# Antibody mutations at the surface of Nitrospira NSJP_0417

The surface covered here is an alanine-rich helical face, together with neighbouring loops and parts of other helices, on the UPF0235 protein NSJP_0417 from Nitrospira. The binder is an antibody Fv. Every structure and binding effect below, however plausible, is computed rather than measured.

Target sequence: MTTSLLCDGKDGTVLTIHLQPKSSRTAWVGKRGDALKVRVAAAPVDGEANDALIAFLAGEFDVAARAISIESGFTGRRKRLLIRGVSARQLEARLSRYGWW

Starting binder: VH: EVQLQESGPSLVKPSQTLSLTCSVTGDSLTYDDLSWIRKFPGNKLEYMGYIDFNGKTDYHPSLKSRISITRDTSKNQYYLQLNSVTTEDTATYYCARGNLKYWGQGTSVTVSS VL: DIVLTQSPATLSVTPGDSVSLSCRASQSVSKFLHWYQQKSHESPRLLIKYLYYSLSGIPSRFSGSGSGTDFTLSINSVETEDFGMYFCQQSKTDIYTFGGGTKLEIK

In silico complex, binder last:
């Protein structure tokens, strides 16, 4: 896994996301350089898009929403999220079914 | 596959301490929360609290003064202690993991003289 | 505390009917709403997480919808195995809350 996409963090893994709001549904788009792109079915207002992203990631990684925090990019499209309680290896295993690597 | 099993007494007297154990198997590498939930007579569910992978706890406000959730990571066991029980604590008690995806079978506890 | 109110309390139907179960939150829970089934003498079974995402093995006749404060679990063409209790649960706050449940029973 690339060092910028999934990085070990304190008590978990840091995931770099590029967020695309105002989509018809929430879904993975794919790998984009050092980030994974997610489209969300939410308006580009701060709370809605971030909530949609957190709910999506929590569902995809089978973790509680409270385990996910936005470490940087709260108001921007490029976000770094800490996902506590899971390793980079576990997240990579979950994402491997999409064939991006 | 993750498996959970609750154990402990089925009958506890008022004012005593209820102590339950949750034994977890099949999850040696997951850093996950362990939650305790109870179901009262009449099918009402109450989330009691959790312990996270670092040992940090948080509890339902109505229980904070008398609840303790602890663990022994070497045994992969988790413990619920509820002090000063009353008949209103009569319920089926569950432990759950995987953000409430995996539940134990439940253990029925009656608080009665 | 966020209160979840489920309606109706009991829903009597014939197999083959399509039904909708309502869950309303006292304040917004955003997308952090989940649905469980509990049959007699069984533990709760997570059906749908985060509004829309069915767990593996859940029949496609189950679907979730809603947003914010108003949420619906839909069951298209109820089967005999579907009878039991249904609960909603919010995870917006660290201490979760459950709805009071809807009992789905045979008419």
């Amino acid at each position: 896994m690339t060092t910028s996409l999934l990085c070990d963090g304190k008590d978990g893994t840091v995931l770099t996301i590029h967020l695309q709001p105002k989509s018809s549904r929430t879904a993975w788009v794919g790998k984009r350089g050092d980030a994974l792109k997610v489209r969300v079915a939410a308006a580009p207002v701060d709370g809605e898009a971030n909530d949609a992203l957190i709910a999506f990631l929590a569902g995809e990684f089978d973790v509680a929403a409270r385990a996910i925090s936005i470490e940087s990019g709260f108001t921007g499209r490029r976000k770094r999220l800490l996902i506590r309680g899971v390793s980079a290896r576990q997240l990579e295993a979950r994402l491997s079914r999409y064939g991006w690597w | 596959e993750v498996q959970l099993q609750e154990s402990g007494p089925s009958l506890v007297k008022p004012s005593q301490t209820l102590s339950l154990t949750c034994s977890v198997t099949g999850d040696s590498l997951t850093y996950d929360d362990l939650s305790w939930i109870r179901k009262f007579p009449g099918n009402k569910l109450e989330y009691m609290g959790y312990i996270d992978f670092n040992g940090k706890t948080d509890y339902h406000p109505s229980l904070k003064s008398r609840i303790s959730i602890t663990r022994d990571t070497s045994k992969n066991q988790y413990y619920l202690q509820l002090n000063s029980v009353t008949t209103e604590d009569t319920a089926t008690y569950y432990c759950a993991r995987g953000n409430l995806k995996y539940w134990g079978q439940g253990t029925s506890v009656t608080v009665s003289s | 505390d966020i209160v979840l109110t489920q309606s109706p309390a009991t829903l009597s139907v014939t197999p083959g009917d399509s039904v909708s179960l309502s869950c309303r939150a006292s304040q917004s829970v955003s997308k952090f709403l989940h649905w469980y089934q509990q049959k007699s003498h069984e533990s709760p079974r997570l059906l749908i997480k985060y509004l829309y995402y069915s767990l593996s093995g859940i029949p496609s006749r189950f679907s979730g919808s809603g947003s914010g404060t108003d949420f619906t679990l839909s069951i298209n063409s109820v089967e005999t195995e579907d009878f039991g209790m249904y609960f909603c649960q919010q995870s917006k706050t660290d201490i979760y809350t459950f709805g009071g449940g809807t009992k789905l029973e045979i008419k």

Numbering runs sequentially along each chain. Binder residues are marked VH or VL, and all other numbered residues belong to the target. Each mutant is made from and compared with the current lead, initially the starting binder.

## Arginine in place of VH Asn99 and VL Tyr50

Is the interaction with the target likely to be reinforced by these arginines? No, it is likely to be severely undermined, and both are discarded.

In the lead, VH Asn99 rests against Val63 and Ala64, while VL Tyr50 covers Ala55, Ala58 and Gly59. The mutant cannot be placed reliably on the target. These nonpolar patches probably offer little to a charged group, though either mutation could be responsible.

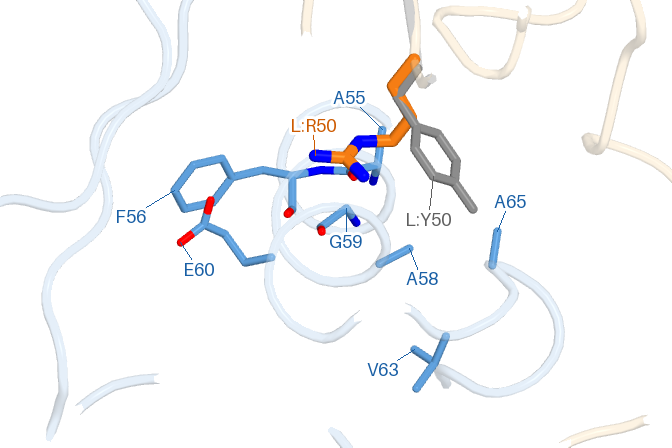
Arginine (orange) in place of VL Tyr50 (gray), overlaid on the earlier pose near target residues (blue) including Ala55, Ala58 and Gly59. In every panel, a dashed line is a polar contact in that particular model; a bond that most other predictions lack is treated as absent in the text.

## Methionine in place of VH Phe53, lysine in place of VL Asp94

Could this pair give the binder a tighter hold? No, a looser hold is predicted, so the lead stands.

VH Phe53 lies against Asp11, Arg84 and Gly85, and VL Asp94 meets Arg66 through packing and a backbone hydrogen bond. The mutant's position is uncertain. Lysine may repel Arg66, but its effect cannot be separated from the methionine's.

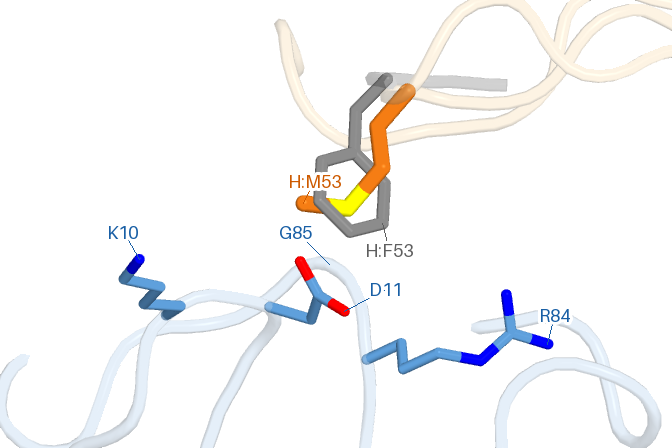
Methionine in place of VH Phe53, with Asp11, Arg84 and Gly85.

## Methionine in place of VL Lys31

Does this mutation favour or disfavour binding? It is predicted to favour binding, and the mutant becomes the current lead.

Both side chains pack against Ala52, so no new contact explains the gain. Methionine keeps a long, flexible shape without the charge, which plausibly suits a neighbour offering only a methyl group.

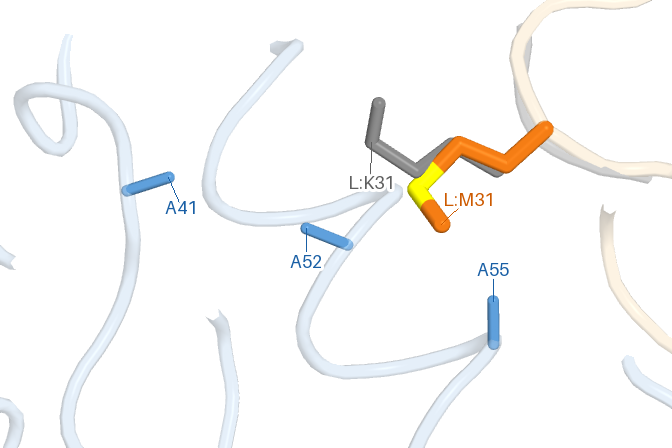
Methionine in place of VL Lys31, with Ala41, Ala52 and Ala55.

## Tyrosine in place of VH Lys101, threonine in place of VL Lys49, glutamate in place of VL Asp94

Assuming this mutant were built, would it be expected to beat the current lead at binding? Probably not; it is predicted to fall far short and is dropped.

Both lysines form salt bridges with Asp62, and VL Lys49 also hydrogen-bonds to the Gly59 backbone. No dependable arrangement emerges for the mutant. Removing both positive partners of Asp62 is a likely cause, although lengthening VL Asp94 beside Arg66 may contribute.

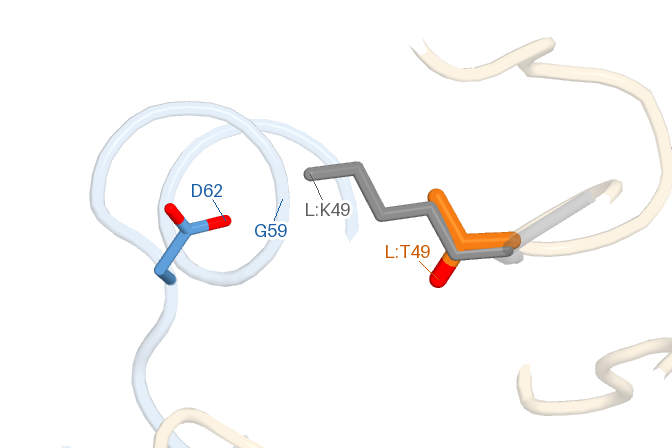
Threonine in place of VL Lys49, overlaid on the earlier pose with Gly59 and Asp62.

## Glutamate in place of VH Asp33

Is the interaction likely to be reinforced by this glutamate? Yes, it is likely reinforced, and the mutation is carried forward.

Either acid forms a salt bridge with Arg66. Glutamate's extra methylene may let the charges meet with less strain, though the contacts alone do not show this.

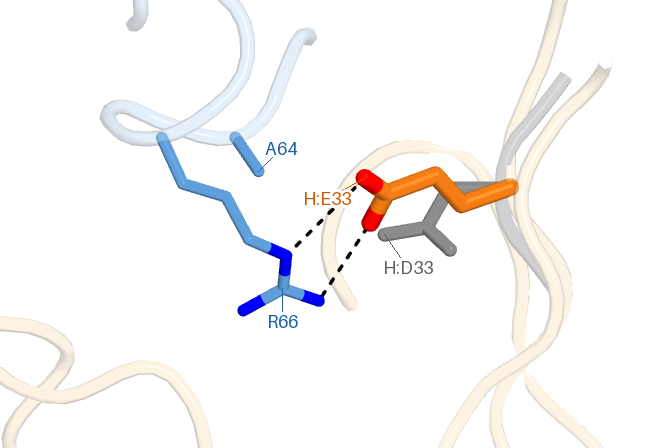
Glutamate in place of VH Asp33, with Ala64 and Arg66.

## Tyrosine in place of VH Phe53

Could this tyrosine tighten the hold? No, the predicted hold stays similar, and phenylalanine remains.

Both rings lie against Asp11, Arg84 and Gly85. The mutant also gains a backbone hydrogen bond from VH Leu29 to Gln90, without evident benefit.

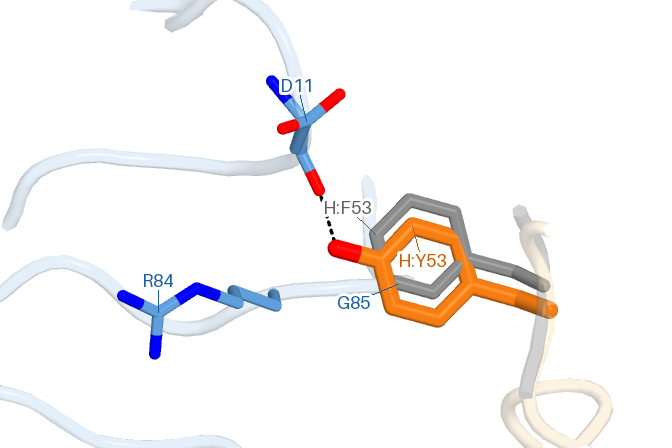
Tyrosine in place of VH Phe53, with Asp11, Arg84 and Gly85.

## Tryptophan in place of VH Tyr50, lysine in place of VH Gly98, phenylalanine in place of VL Tyr50

Does this combination favour or disfavour binding? It is expected to favour binding, and all three mutations enter the lead.

Tryptophan packs against Arg66, and phenylalanine against Ala55, Ala58 and Gly59, just as the tyrosines do. Where VH Gly98 only grazes Asp62, lysine presses against it, albeit near the like-charged Arg94. VL Met31 also reaches Ala55. Fuller packing and a less polar ring over the alanines could both help, but this mutant cannot apportion the credit.

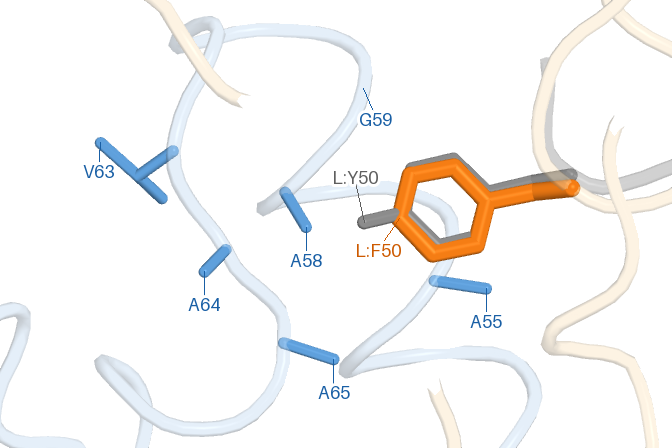
Phenylalanine in place of VL Tyr50, with Ala55, Ala58 and Gly59.

## Aspartate in place of VL Ser30, tyrosine in place of VL Lys49

Would this mutant, if built, outdo the current lead? Probably not; its predicted binding is far weaker, and neither mutation is kept.

VL Ser30 hydrogen-bonds to Asp51, so aspartate would bring two acids together. Tyrosine cannot reproduce the salt bridge from VL Lys49 to Asp62. Either could explain the result, but the mutant has no trustworthy modelled position in which to check.

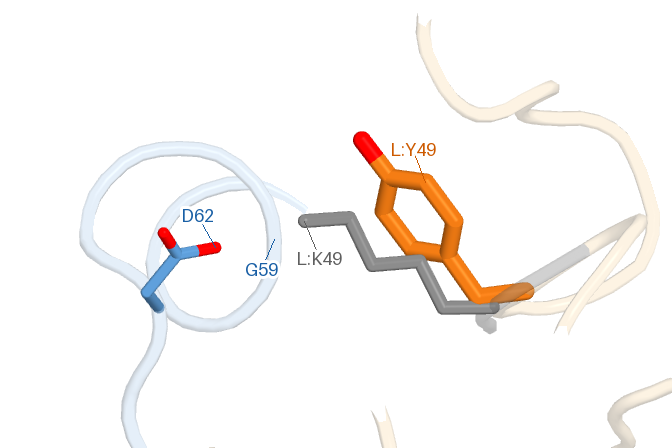
Tyrosine in place of VL Lys49, with Gly59 and Asp62.

## Glycine in place of VH Asp32 and VL Tyr53

Is the interaction likely to be reinforced by these glycines? Yes, it is likely reinforced, and this mutant becomes the lead.

VH Asp32 merely brushes Gly85, whereas glycine makes a backbone-to-backbone hydrogen bond with it. VL Tyr53 skims Thr26 and Phe56, and its replacement makes no lasting contact. VL Asp94 also gains packing against Arg66. Glycine's flexibility may let the VH loop settle closer, although neither mutation is tested alone.

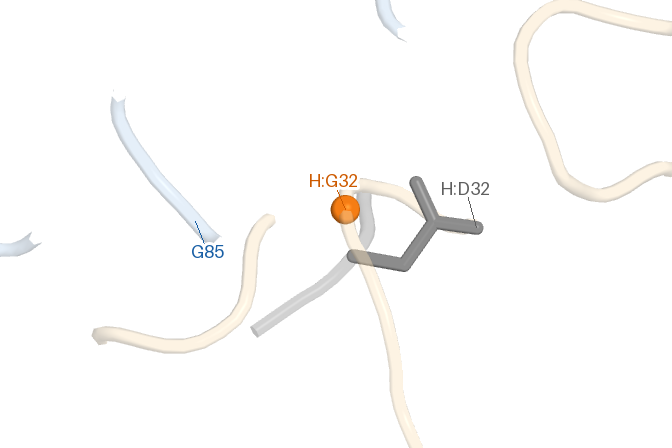
Glycine in place of VH Asp32, with Gly85.

## Tyrosine in place of VH Trp50

Could this reversion give a tighter hold? No, the modelled hold stays similar, and tryptophan is retained.

Both rings pack against Arg66, and aromatic faces generally suit arginine's flat, charged tip. This suggests that the earlier triple mutant owes more to VH Lys98, VL Phe50 or both than to tryptophan.

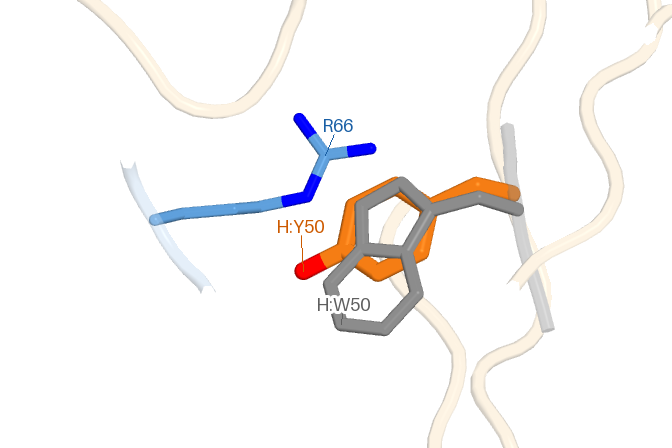
Tyrosine in place of VH Trp50, with Arg66.

## Histidine in place of VH Thr30, arginine in place of VH Glu33

Does this pair favour or disfavour binding? It is predicted to disfavour binding strongly, so the lead is unchanged.

VH Thr30 has only glancing contact with Gln90, while VH Glu33 forms a salt bridge with Arg66. The mutant finds no convincing placement. Turning that attraction into repulsion is the likelier cause, though histidine is not ruled out.

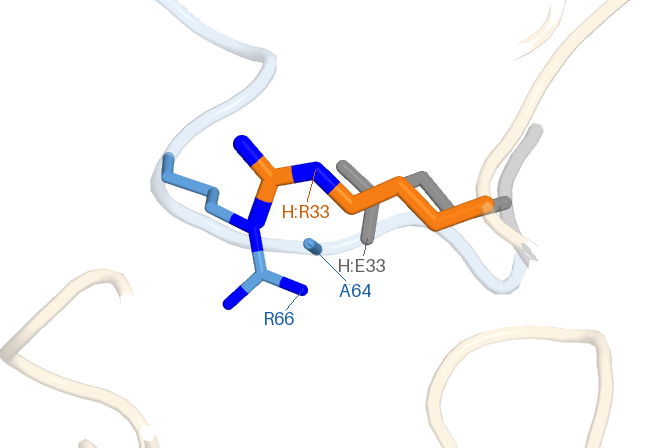
Arginine in place of VH Glu33, overlaid on the earlier pose with Ala64 and Arg66.

## Serine in place of VH Tyr31

If built, would this mutant be expected to bind better than the current lead? Probably not; the two are predicted to be about even, and tyrosine stays.

In this lead, VH Tyr31 packs against Val86 and Gln90 and hydrogen-bonds to Arg94 and the Phe61 backbone. Serine hardly reaches Gly85 and Gln90, and VL Asp94 loses its packing against Arg66. The contacts do not explain why these losses cost so little.

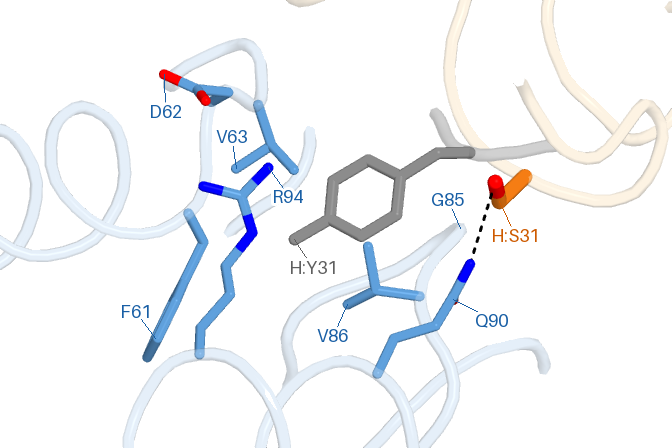
Serine in place of VH Tyr31, with Phe61, Val86, Gln90 and Arg94.

## Tyrosine in place of VL Phe32

Is the interaction likely to be reinforced by this tyrosine? No, it is likely undermined, and the mutation is set aside.

Phenylalanine packs against Asp51, Ile54, Ala55 and Ala65. Tyrosine keeps only the alanines, and the packing of VL Asp94 against Arg66 also disappears. This largely nonpolar spot seems to lack room for a hydroxyl.

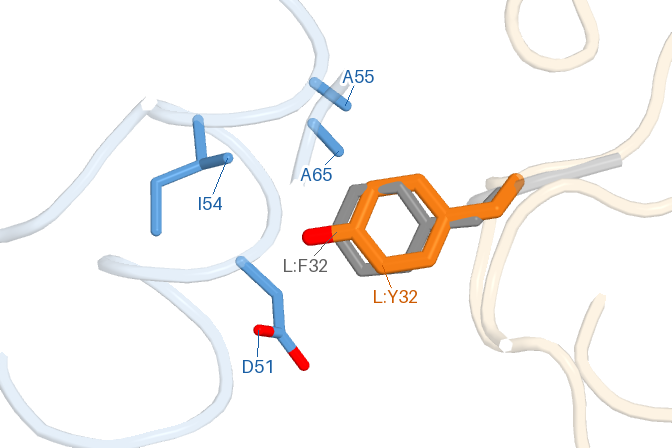
Tyrosine in place of VL Phe32, with Asp51, Ile54, Ala55 and Ala65.

## Tyrosine in place of VH Phe53, in the updated lead

Could this tyrosine tighten the hold in its new context? No, the predicted hold again stays similar, and phenylalanine is kept.

Phenylalanine now packs only against Gly85. Tyrosine adds packing against Asp11 and Arg84, plus a hydrogen bond to the Asp11 backbone. That bond may simply replace one to water.

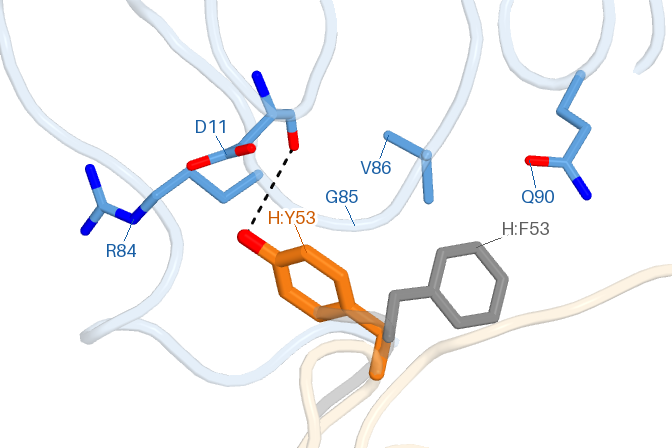
Tyrosine in place of VH Phe53, with Asp11, Arg84, Gly85 and Gln90.

## Glutamine in place of VH Tyr31

Does this mutation favour or disfavour binding? It is predicted to do neither, so the lead stands.

Glutamine gives up the tyrosine's contacts with Phe61, Val86, Gln90 and Arg94, and only grazes Gly85. VL Asp94 again stops packing against Arg66. As with serine, the result suggests that the ring contributes less than its contacts imply.

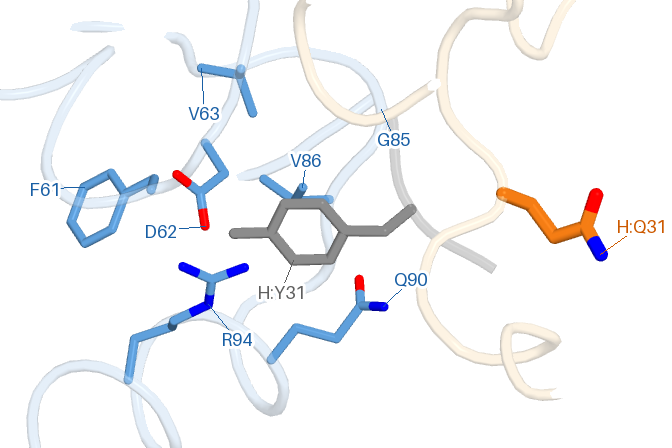
Glutamine in place of VH Tyr31, with Phe61, Gly85, Gln90 and Arg94.

## What the target asks of a binder

The best design is the double-glycine mutant, which has a confidently modelled interface and is predicted to bind far better than the starting binder. Its accumulated mutations give it Gly32, Glu33, Trp50 and Lys98 in VH, and Met31, Phe50 and Gly53 in VL.

Final binder: VH: EVQLQESGPSLVKPSQTLSLTCSVTGDSLTYGELSWIRKFPGNKLEYMGWIDFNGKTDYHPSLKSRISITRDTSKNQYYLQLNSVTTEDTATYYCARKNLKYWGQGTSVTVSS VL: DIVLTQSPATLSVTPGDSVSLSCRASQSVSMFLHWYQQKSHESPRLLIKFLYGSLSGIPSRFSGSGSGTDFTLSINSVETEDFGMYFCQQSKTDIYTFGGGTKLEIK

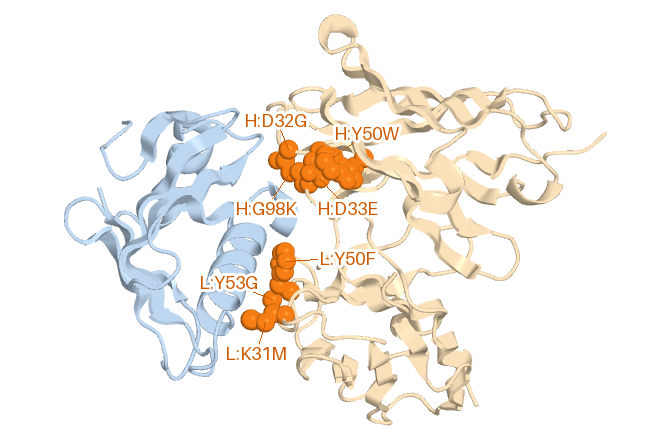
The final complex, with the target pale blue, the binder pale orange and side chains that differ from the start as orange spheres.

The predictions favour matching the target's charges. Arg66 suits an acid at VH 33, preferably glutamate, and either tyrosine or tryptophan at VH 50, with VH Tyr47, VL Asp94 and VL Tyr96 completing its surroundings. Asp62 suits the lysines at VH 101 and VL 49, with VH Lys98 alongside, and Asp51 pairs with the neutral VL Ser30.

On the alanine-rich helix, the predictions favour nonpolar side chains: VL Met31, VL Phe32 and, less certainly, VL Phe50. Glycine at VH 32 may help the backbone meet Gly85. VH 31 tolerates serine or glutamine, and VH 53 takes phenylalanine or tyrosine equally well.

The predictions argue against a hydroxyl on the VL Phe32 ring. On the weaker evidence of combined mutations, they also argue against like charges facing Arg66 or Asp51, arginine over the nonpolar patches, and removal of the lysines that pair with Asp62.